# Reshaping a two-helix minibinder against a radical SAM protein

A tyrosine that directly follows the family's signature three-cysteine motif lines this site on a radical SAM protein from Acidobacteriota. All structures here are models, and computation, not measurement, decides whether a substitution helps binding, harms it or leaves it alone.

Target: MENLLPTPGFNFVSPVRVDPGAQTGPHANTTASSPFVARESPGSLHASSCNRVPEPAKLVGIARLAQSSPRVRERTGVEYFSLPARSALNRESSGRMPFAWTLNPYRGCEFGCKYCYARYTHEFMELHDGLEFERKIFAKLGSPELLRAELRRARDGGLPIALGTATDPYQPAEKQFEVTRGMLKVLGEFEDLDFSITTKSTLILRDIDLLVPLARRHRLNVHITVTTVDSGLARLMEPKAPPPIMRLEAVRHLVSAGIRTGVNAAPIIPGLTDSPTQLEHLARAASEHGAQFLLGMVLFLMPSAMAQFMPFLEKQRPDLVRRYRKLYRHSAYLPAEYKDSISTLVTELRARYGLDGRREESAIAPLHRQYALAFA

Starting binder: DDLDDLAEQMEQLMAMKQFMEQRFQMYEMRNSNDDDRRRIRRMQRRQNRFFYDAFAFLEDQFERLRRR

Co-folded model of the target and the binder:
Amino acid sequence: MENLLPTPGFNFVSPVRVDPGAQTGPHANTTASSPFVARESPGSLHASSCNRVPEPAKLVGIARLAQSSPRVRERTGVEYFSLPARSALNRESSGRMPFAWTLNPYRGCEFGCKYCYARYTHEFMELHDGLEFERKIFAKLGSPELLRAELRRARDGGLPIALGTATDPYQPAEKQFEVTRGMLKVLGEFEDLDFSITTKSTLILRDIDLLVPLARRHRLNVHITVTTVDSGLARLMEPKAPPPIMRLEAVRHLVSAGIRTGVNAAPIIPGLTDSPTQLEHLARAASEHGAQFLLGMVLFLMPSAMAQFMPFLEKQRPDLVRRYRKLYRHSAYLPAEYKDSISTLVTELRARYGLDGRREESAIAPLHRQYALAFA
Amino acid sequence: DDLDDLAEQMEQLMAMKQFMEQRFQMYEMRNSNDDDRRRIRRMQRRQNRFFYDAFAFLEDQFERLRRR
């Protein structure tokens, strides 16, 4: 085990084996962290509920949260809950990654992406092969108010913030609960923040009225996820997300409104979205819709995620199964030769199609300083 | 509950990993000379090892608690 403690001012500790007995002491009896919110009768098992939890050895993660959280709404195949959040910014609760803050308005994500790491990690921990991550959505209804207080305390140090890295902030739940919109209003009360928004949803266009002023007051980047321009493949991989052309049209609208917007081609999936022809078609489409940069990261598969991704691959592309077992046999990361070839291609496409992020970057702290603080 | 704490840690680690990768891509777009690219790749390898080890540790801890 390596000691990863950063320099003063950051509170990242080395990963250590969690002692189950040692974790009960610092719970702080003074916390008002009751999960109950008054909008719905807790434990209502009315006949309209489709959630019939089998008698497993124990419930964990999202399944346990569903049992102990007030249900707010149900529609066909999806249950919505309110979640009393302990914090909005994921720094105070984690303490383990002080070089960046993440902001996720929801837990769970309705888009059903077959490659989603957040989905597979939760499914692994919940003891179920079900679709709990995409069928039980927890809205952090009080988190905009928490965000305001946290930003007042945390403004020092030029904190970078990522909105939508573990859940899509514009998933269908956002139409009803508007937690993301509430967070944007809070961000508008501040100046000179550095933040990004990542989404594959076109619902972000609803919030252009807030994003335009935010782009003037802050360093704002919007990342629209488009894994492929092949609509058939996108439908297989992302069954509940908007078609690729609709996402590209959202890029055009955002850029026309003066909002720095690029295409996030992540993940690049071996044998499915990684050919030079496919990536060139994507880069050309991004450029034609006014995208200002292209991000391209390759698929990461921990052993647990590999087991959960493989049924999709076996059904759709059985010819790739042996290759995937070989590519990920010793690591969740793809081999360096593969990553280098993709990086070279993406770099060439950025230059060819004007997707290299040309603009002033002087106000953003150099990346190596952030890494020195996190990994010293 | 210890399992719930591990699930929250895993979610945050994933969110952080994705954010850090996005920031590397933005920095990489700005830096095209060979010395910078070599430095960036070393930093990426160190980051990749850190996240892999952290994910593996949390998954192992989860498995051990689940068996109890």

Substitutions are always in the binder. Each variant is built from and compared with the current lead, initially the starting design.

## The first helix and its nonpolar contacts

The first variant is Phe19→Tyr + Glu63→Lys. Phe19 lies against the target's Ala100, Pro160, Ile161 and Ala162, while Glu63, on the second helix, touches target Phe124. Predicted binding is unchanged, and the starting design stays. The binder shifts, Tyr19 keeps the same patch except Ile161, and Lys63 finds no lasting partner. The patch apparently tolerates a hydroxyl on the ring.

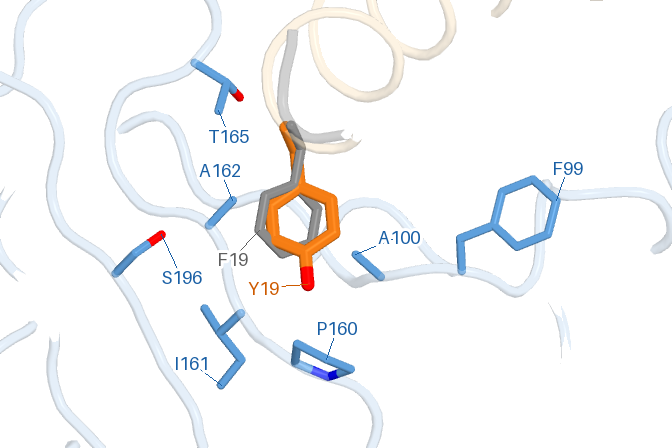
Phe19→Tyr near target Ala100, Pro160 and Ala162, with the old side chain gray, the new one orange and target residues blue. The close-ups each come from a single predicted structure, whose polar contacts are dashed; the discussion ignores those that don't recur across predictions.

Met10→Leu + Phe50→Leu alters both helices. Met10 rests on target Thr121 and Met125, and Phe50 on target Phe12 and Met97. This variant is inferior by the score and is dropped. In a shifted pose, Leu10 only grazes target Phe124 and Leu50 has no steady contact. Leucine is hydrophobic too, but may lack the reach needed at one or both positions.

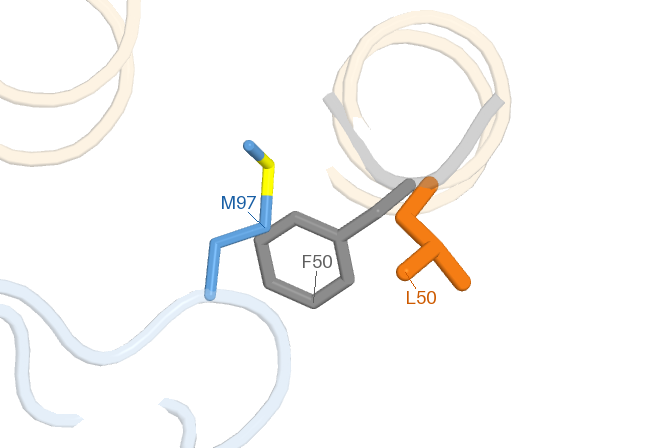
Phe50→Leu beside target Met97, with the old binder laid onto the new pose.

In Glu8→Tyr + Ala15→Phe, rings replace a glutamate that pairs with target Arg86 and an alanine that sits against target Thr102 and Thr165. Predicted binding is greatly reduced, and neither substitution is kept. The model cannot place this binder reliably. A phenyl ring may not fit where a methyl group did, though losing Glu8 could matter as much.

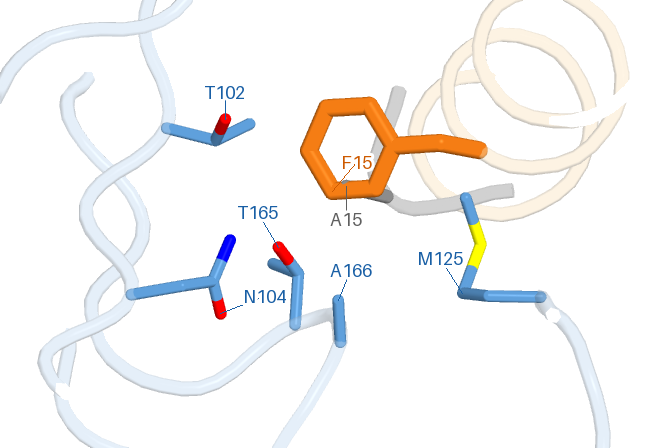
Ala15→Phe among target Thr102, Asn104, Thr165 and Ala166.

Glu8→Pro + Tyr27→Phe replaces the same glutamate along with a tyrosine that brushes target Leu367 and His368. The pair is predicted to be strongly deleterious and is discarded. Again no dependable pose emerges. Proline lacks the backbone hydrogen that a helix uses for bonding, making it the likelier culprit, but its effect is not isolated.

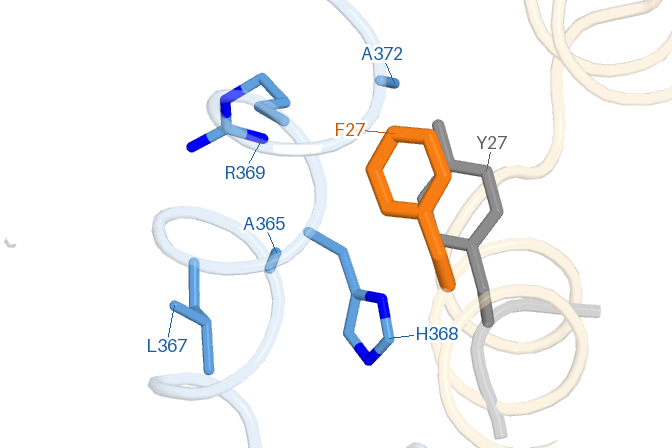
Tyr27→Phe near target Leu367, His368 and Ala372.

## Polar contacts along the first helix

Next comes Asp4→Glu + Phe57→Tyr. Asp4 forms a salt bridge with target Arg64 and a hydrogen bond to the backbone of target Gly61, while Phe57 lies on target Pro15 and Val16. Predicted binding is improved, and this becomes the current lead. Glu4 merely rests against Gly61, and Tyr57 has no stable partner, so local contacts do not explain the gain. It may come from the altered pose, in which binder Gln22 hydrogen-bonds to target His223 and binder Arg30 and Arg46 reach target Ile364 and Phe375, respectively.

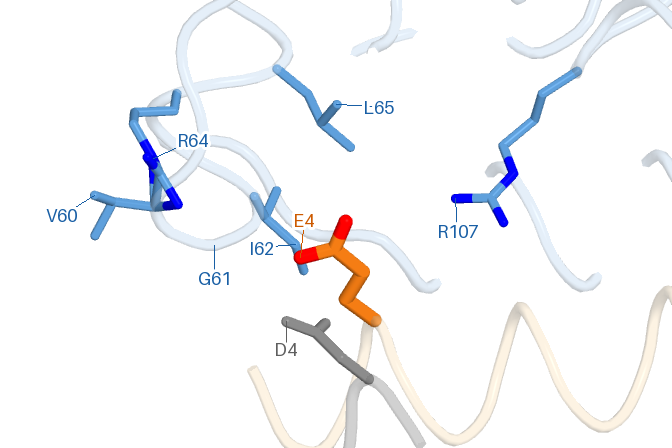
Asp4→Glu near target Val60, Gly61 and Arg64.

Gln12→Asn shortens an amide side chain that touches and hydrogen-bonds to target Asn90. The variant is superior by the score and takes over as the current lead. Asn12 still touches Asn90, without the hydrogen bond, while binder Arg23 meets target Ile364 and binder Glu59 meets target Phe124. The shorter side chain may let the helices settle more favorably.

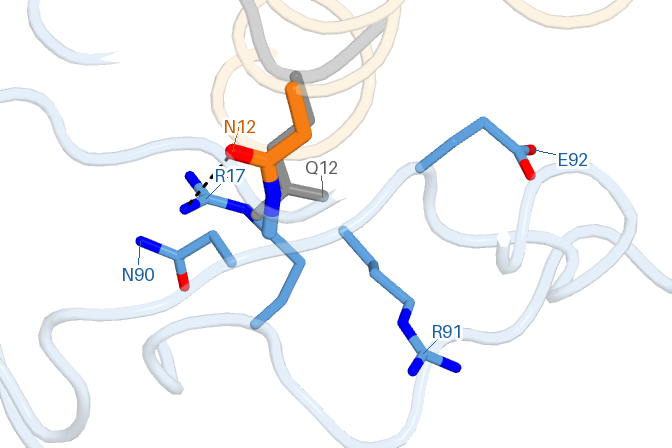
Gln12→Asn beside target Asn90, Arg91 and Glu92.

Gln22→Val + Arg66→Ala removes two polar side chains. Gln22 hydrogen-bonds to target Thr198 and His223, whereas Arg66 only skims target Glu126. By the model, this variant is far less likely to bind, and it is set aside. Val22 retains contact with target Leu295 and Met297 but cannot make those hydrogen bonds, and the shifted binder also loses the backbone bond from its Ala15 to target Thr165. Since Arg66 touched so little, losing the glutamine is the more plausible cause.

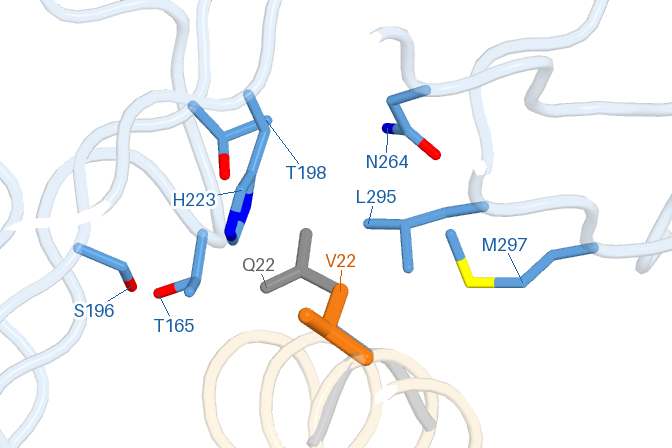
Gln22→Val among target Thr198, His223, Leu295 and Met297.

## Around target Tyr117 and Tyr333

Met14→Trp + Tyr52→Glu adds a ring to one helix and takes one from the other. Met14 contacts target Tyr117 and Tyr120, and Tyr52 leans on target Tyr333. The combination is predicted to be beneficial, and both substitutions enter the current lead. Trp14 spreads across target Tyr117, Ala118, Ala166 and Phe300. Glu52 still touches Tyr333 and hydrogen-bonds to target Ser331 and the backbone of Ala332. As the pose adjusts, binder Glu59 also bonds to Tyr117. Broader packing, a carboxylate suited to the loop's hydrogen-bond donors, or both could account for the gain.

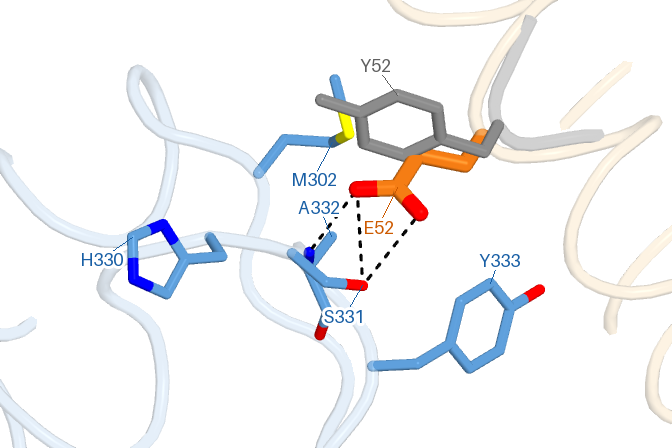
Tyr52→Glu beside target Ser331, Ala332 and Tyr333.

## The binder's amino-terminal end

Leu3→Ser + Asp5→Lys changes a leucine resting on target Val60 and an aspartate with no regular partner. Predicted binding is sharply reduced, so the current lead stands. Ser3 hydrogen-bonds to the backbone of target Gly61 and Lys5 stays free, but the binder moves and its Ala15 loses contacts with target Thr165 and Ala166. The leucine may be a useful hydrophobic anchor, and a positive charge is also generally unfavorable at the start of a helix.

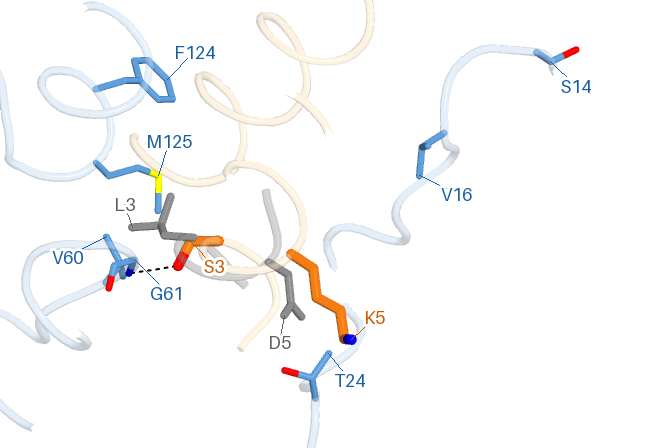
Leu3→Ser + Asp5→Lys with target Ser14, Val16, Val60 and Gly61.

Asp5→Glu lengthens that same unengaged aspartate while preserving its charge. The substitution is predicted to be neutral and is not adopted. Glu5 has no lasting contact either, which suggests that the acid's length matters little here.

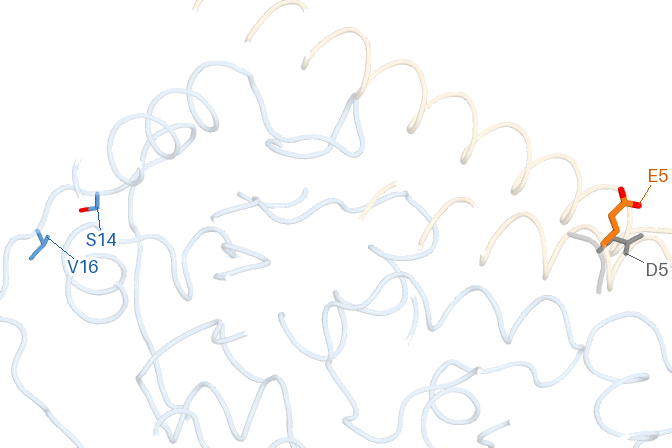
Asp5→Glu near target Ser14 and Val16.

Glu8→Leu replaces a residue that, in the current lead, only brushes target Asn90 and Arg107. The result is far inferior by the score and is rejected. Leu8 grazes target Ile62 and Arg107, and the shifted pose separates binder Leu3 from target Val60 and breaks the salt bridge from binder Glu11 to target Lys140. Glu8 may help orient the helix through attraction to nearby positive charge. That would fit the large predicted losses in the tyrosine and proline variants too.

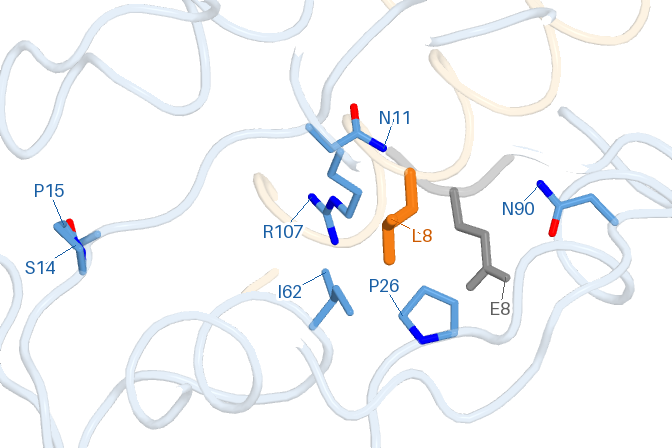
Glu8→Leu near target Ile62, Asn90 and Arg107.

## Target Phe124 and the neighborhood of Tyr333

Phe62→Leu exchanges a ring lying against target Phe124 for a smaller aliphatic group. The model finds this variant about as likely to bind, and the current lead is retained. Leu62 touches the same phenylalanine, now joined by binder Arg66, so the contact seems not to require an aromatic partner. Binder Glu11 again loses its bridge to target Lys140, suggesting that this loss alone does not explain the Glu8→Leu result.

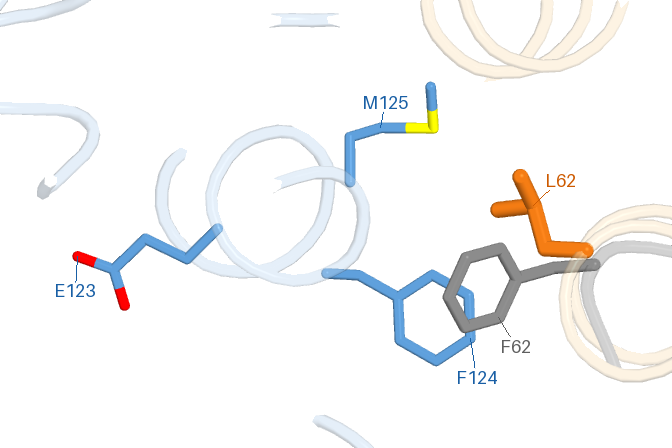
Phe62→Leu beside target Glu123, Phe124 and Met125.

Asn48→Glu puts a charge on a second-helix position that touches target Tyr333. Predicted binding is essentially unchanged, and Asn48 stays. Glu48 keeps that contact and pairs with target Lys339, while binder Glu4 pairs with target Arg64 in the adjusted pose. New salt bridges need not bring a net gain, perhaps because charged groups give up favorable contact with water to form them.

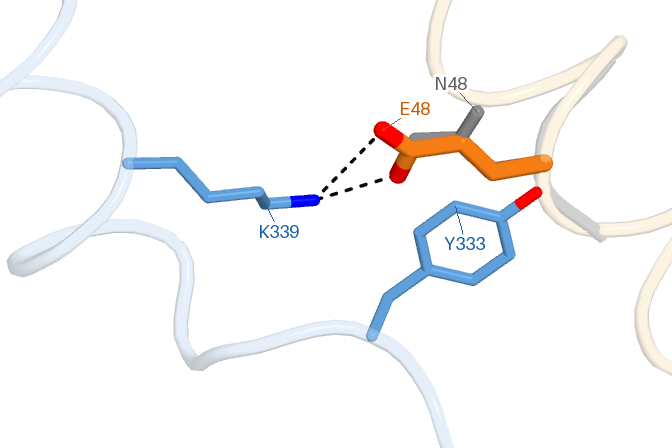
Asn48→Glu with target Tyr333 and Lys339.

Glu21→Asp shortens a first-helix acid in glancing contact with target Met297 and Tyr333. By the score it is about level with the current lead, which remains in place. Asp21 still grazes Met297, and binder Met20 picks up target Met97. Position 21 probably contributes too little contact for the shortening to matter.

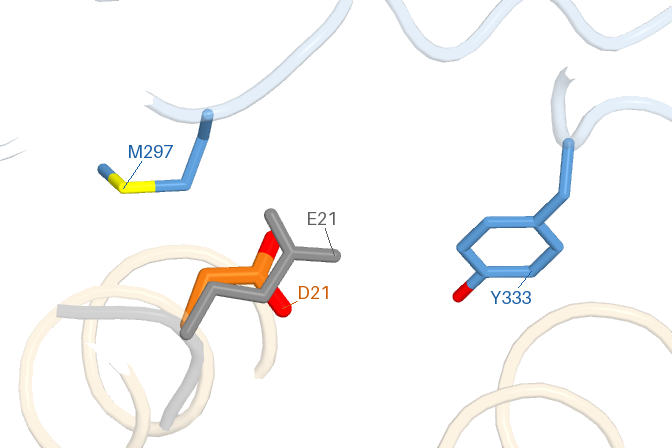
Glu21→Asp near target Met297 and Tyr333.

## The surface around target Ala166

Glu11→Phe + Met16→Gln makes a charged position nonpolar and a nonpolar one polar. Glu11 forms salt bridges with target Arg107 and Lys140, and Met16 nestles among target Arg91, Glu92, Met97 and Ala100. The pair is predicted to be deleterious and is not carried forward. Phe11 lies against target Asn104, Arg107, Ala166 and Thr167, while Gln16 touches target Phe99 and Thr102 and hydrogen-bonds to the Ala100 backbone. These contacts apparently fail to make up for the lost charge pairing, the lost methionine packing, or both.

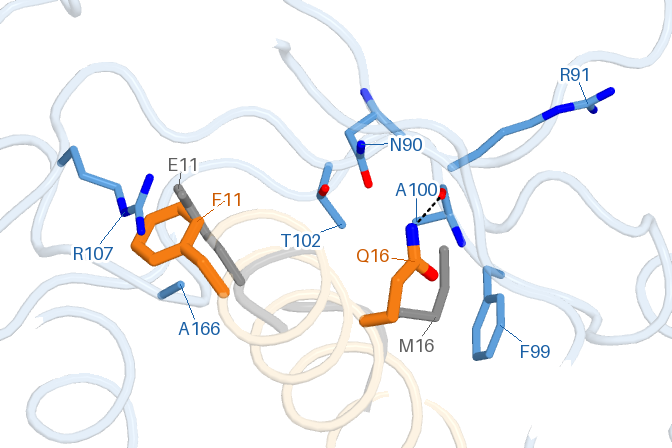
Glu11→Phe + Met16→Gln among target Phe99, Ala100, Thr102, Arg107 and Ala166.

Trp14→Tyr puts a smaller ring where tryptophan spans target Tyr117, Ala118, Ala166 and Phe300. Predicted binding holds steady, and tryptophan is kept. Tyr14 covers the same residues apart from Phe300, so either ring seems adequate and reaching Phe300 from here appears optional.

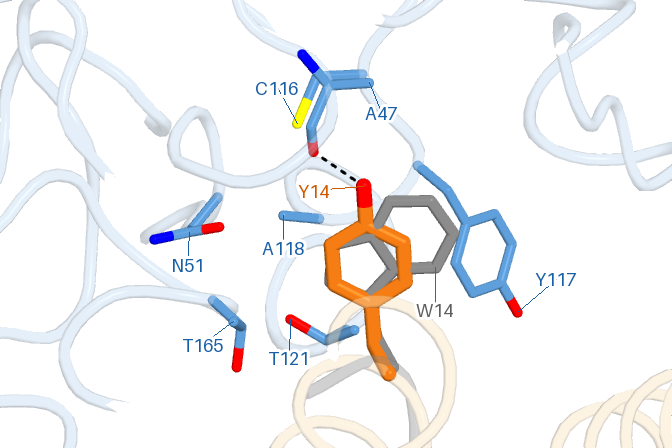
Trp14→Tyr near target Tyr117, Ala118 and Thr121.

## The interface as a whole

The best design carries Asp4→Glu + Gln12→Asn + Met14→Trp + Tyr52→Glu + Phe57→Tyr. By the model, it is far more likely to bind than the starting design, and its interface is predicted with confidence.

Final binder: DDLEDLAEQMENLWAMKQFMEQRFQMYEMRNSNDDDRRRIRRMQRRQNRFFEDAFAYLEDQFERLRRR

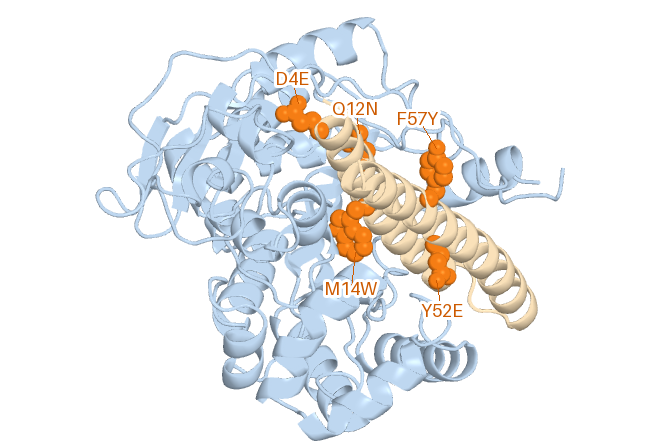
The final complex, with the target pale blue, the binder pale orange and side chains that differ from the start as orange spheres.

The predictions favor a binder whose first helix carries much of the interface. It presents glutamates at 8 and 11 near target Arg107, the shorter amide asparagine at 12, and a glutamine at 22 that bonds to target Thr198 and His223. Its packing comes from leucine at 3, methionines at 10 and 16, a small residue at 15, and aromatic rings at 14 and 19. On the second helix, the favored pattern is phenylalanine at 50, glutamate at 52 facing target Ser331 and Ala332, and phenylalanine or leucine at 62. Many of these preferences rest on paired substitutions, so their individual weight is uncertain.

The predictions argue most directly against replacing Glu8 with an uncharged residue. They also caution against proline within the first helix, bulk at 15, loss of the amide at 22, and trimming the hydrophobic anchors. Extra contacts alone do not ensure better predicted binding, so each substitution is best judged by its effect on how the whole binder sits.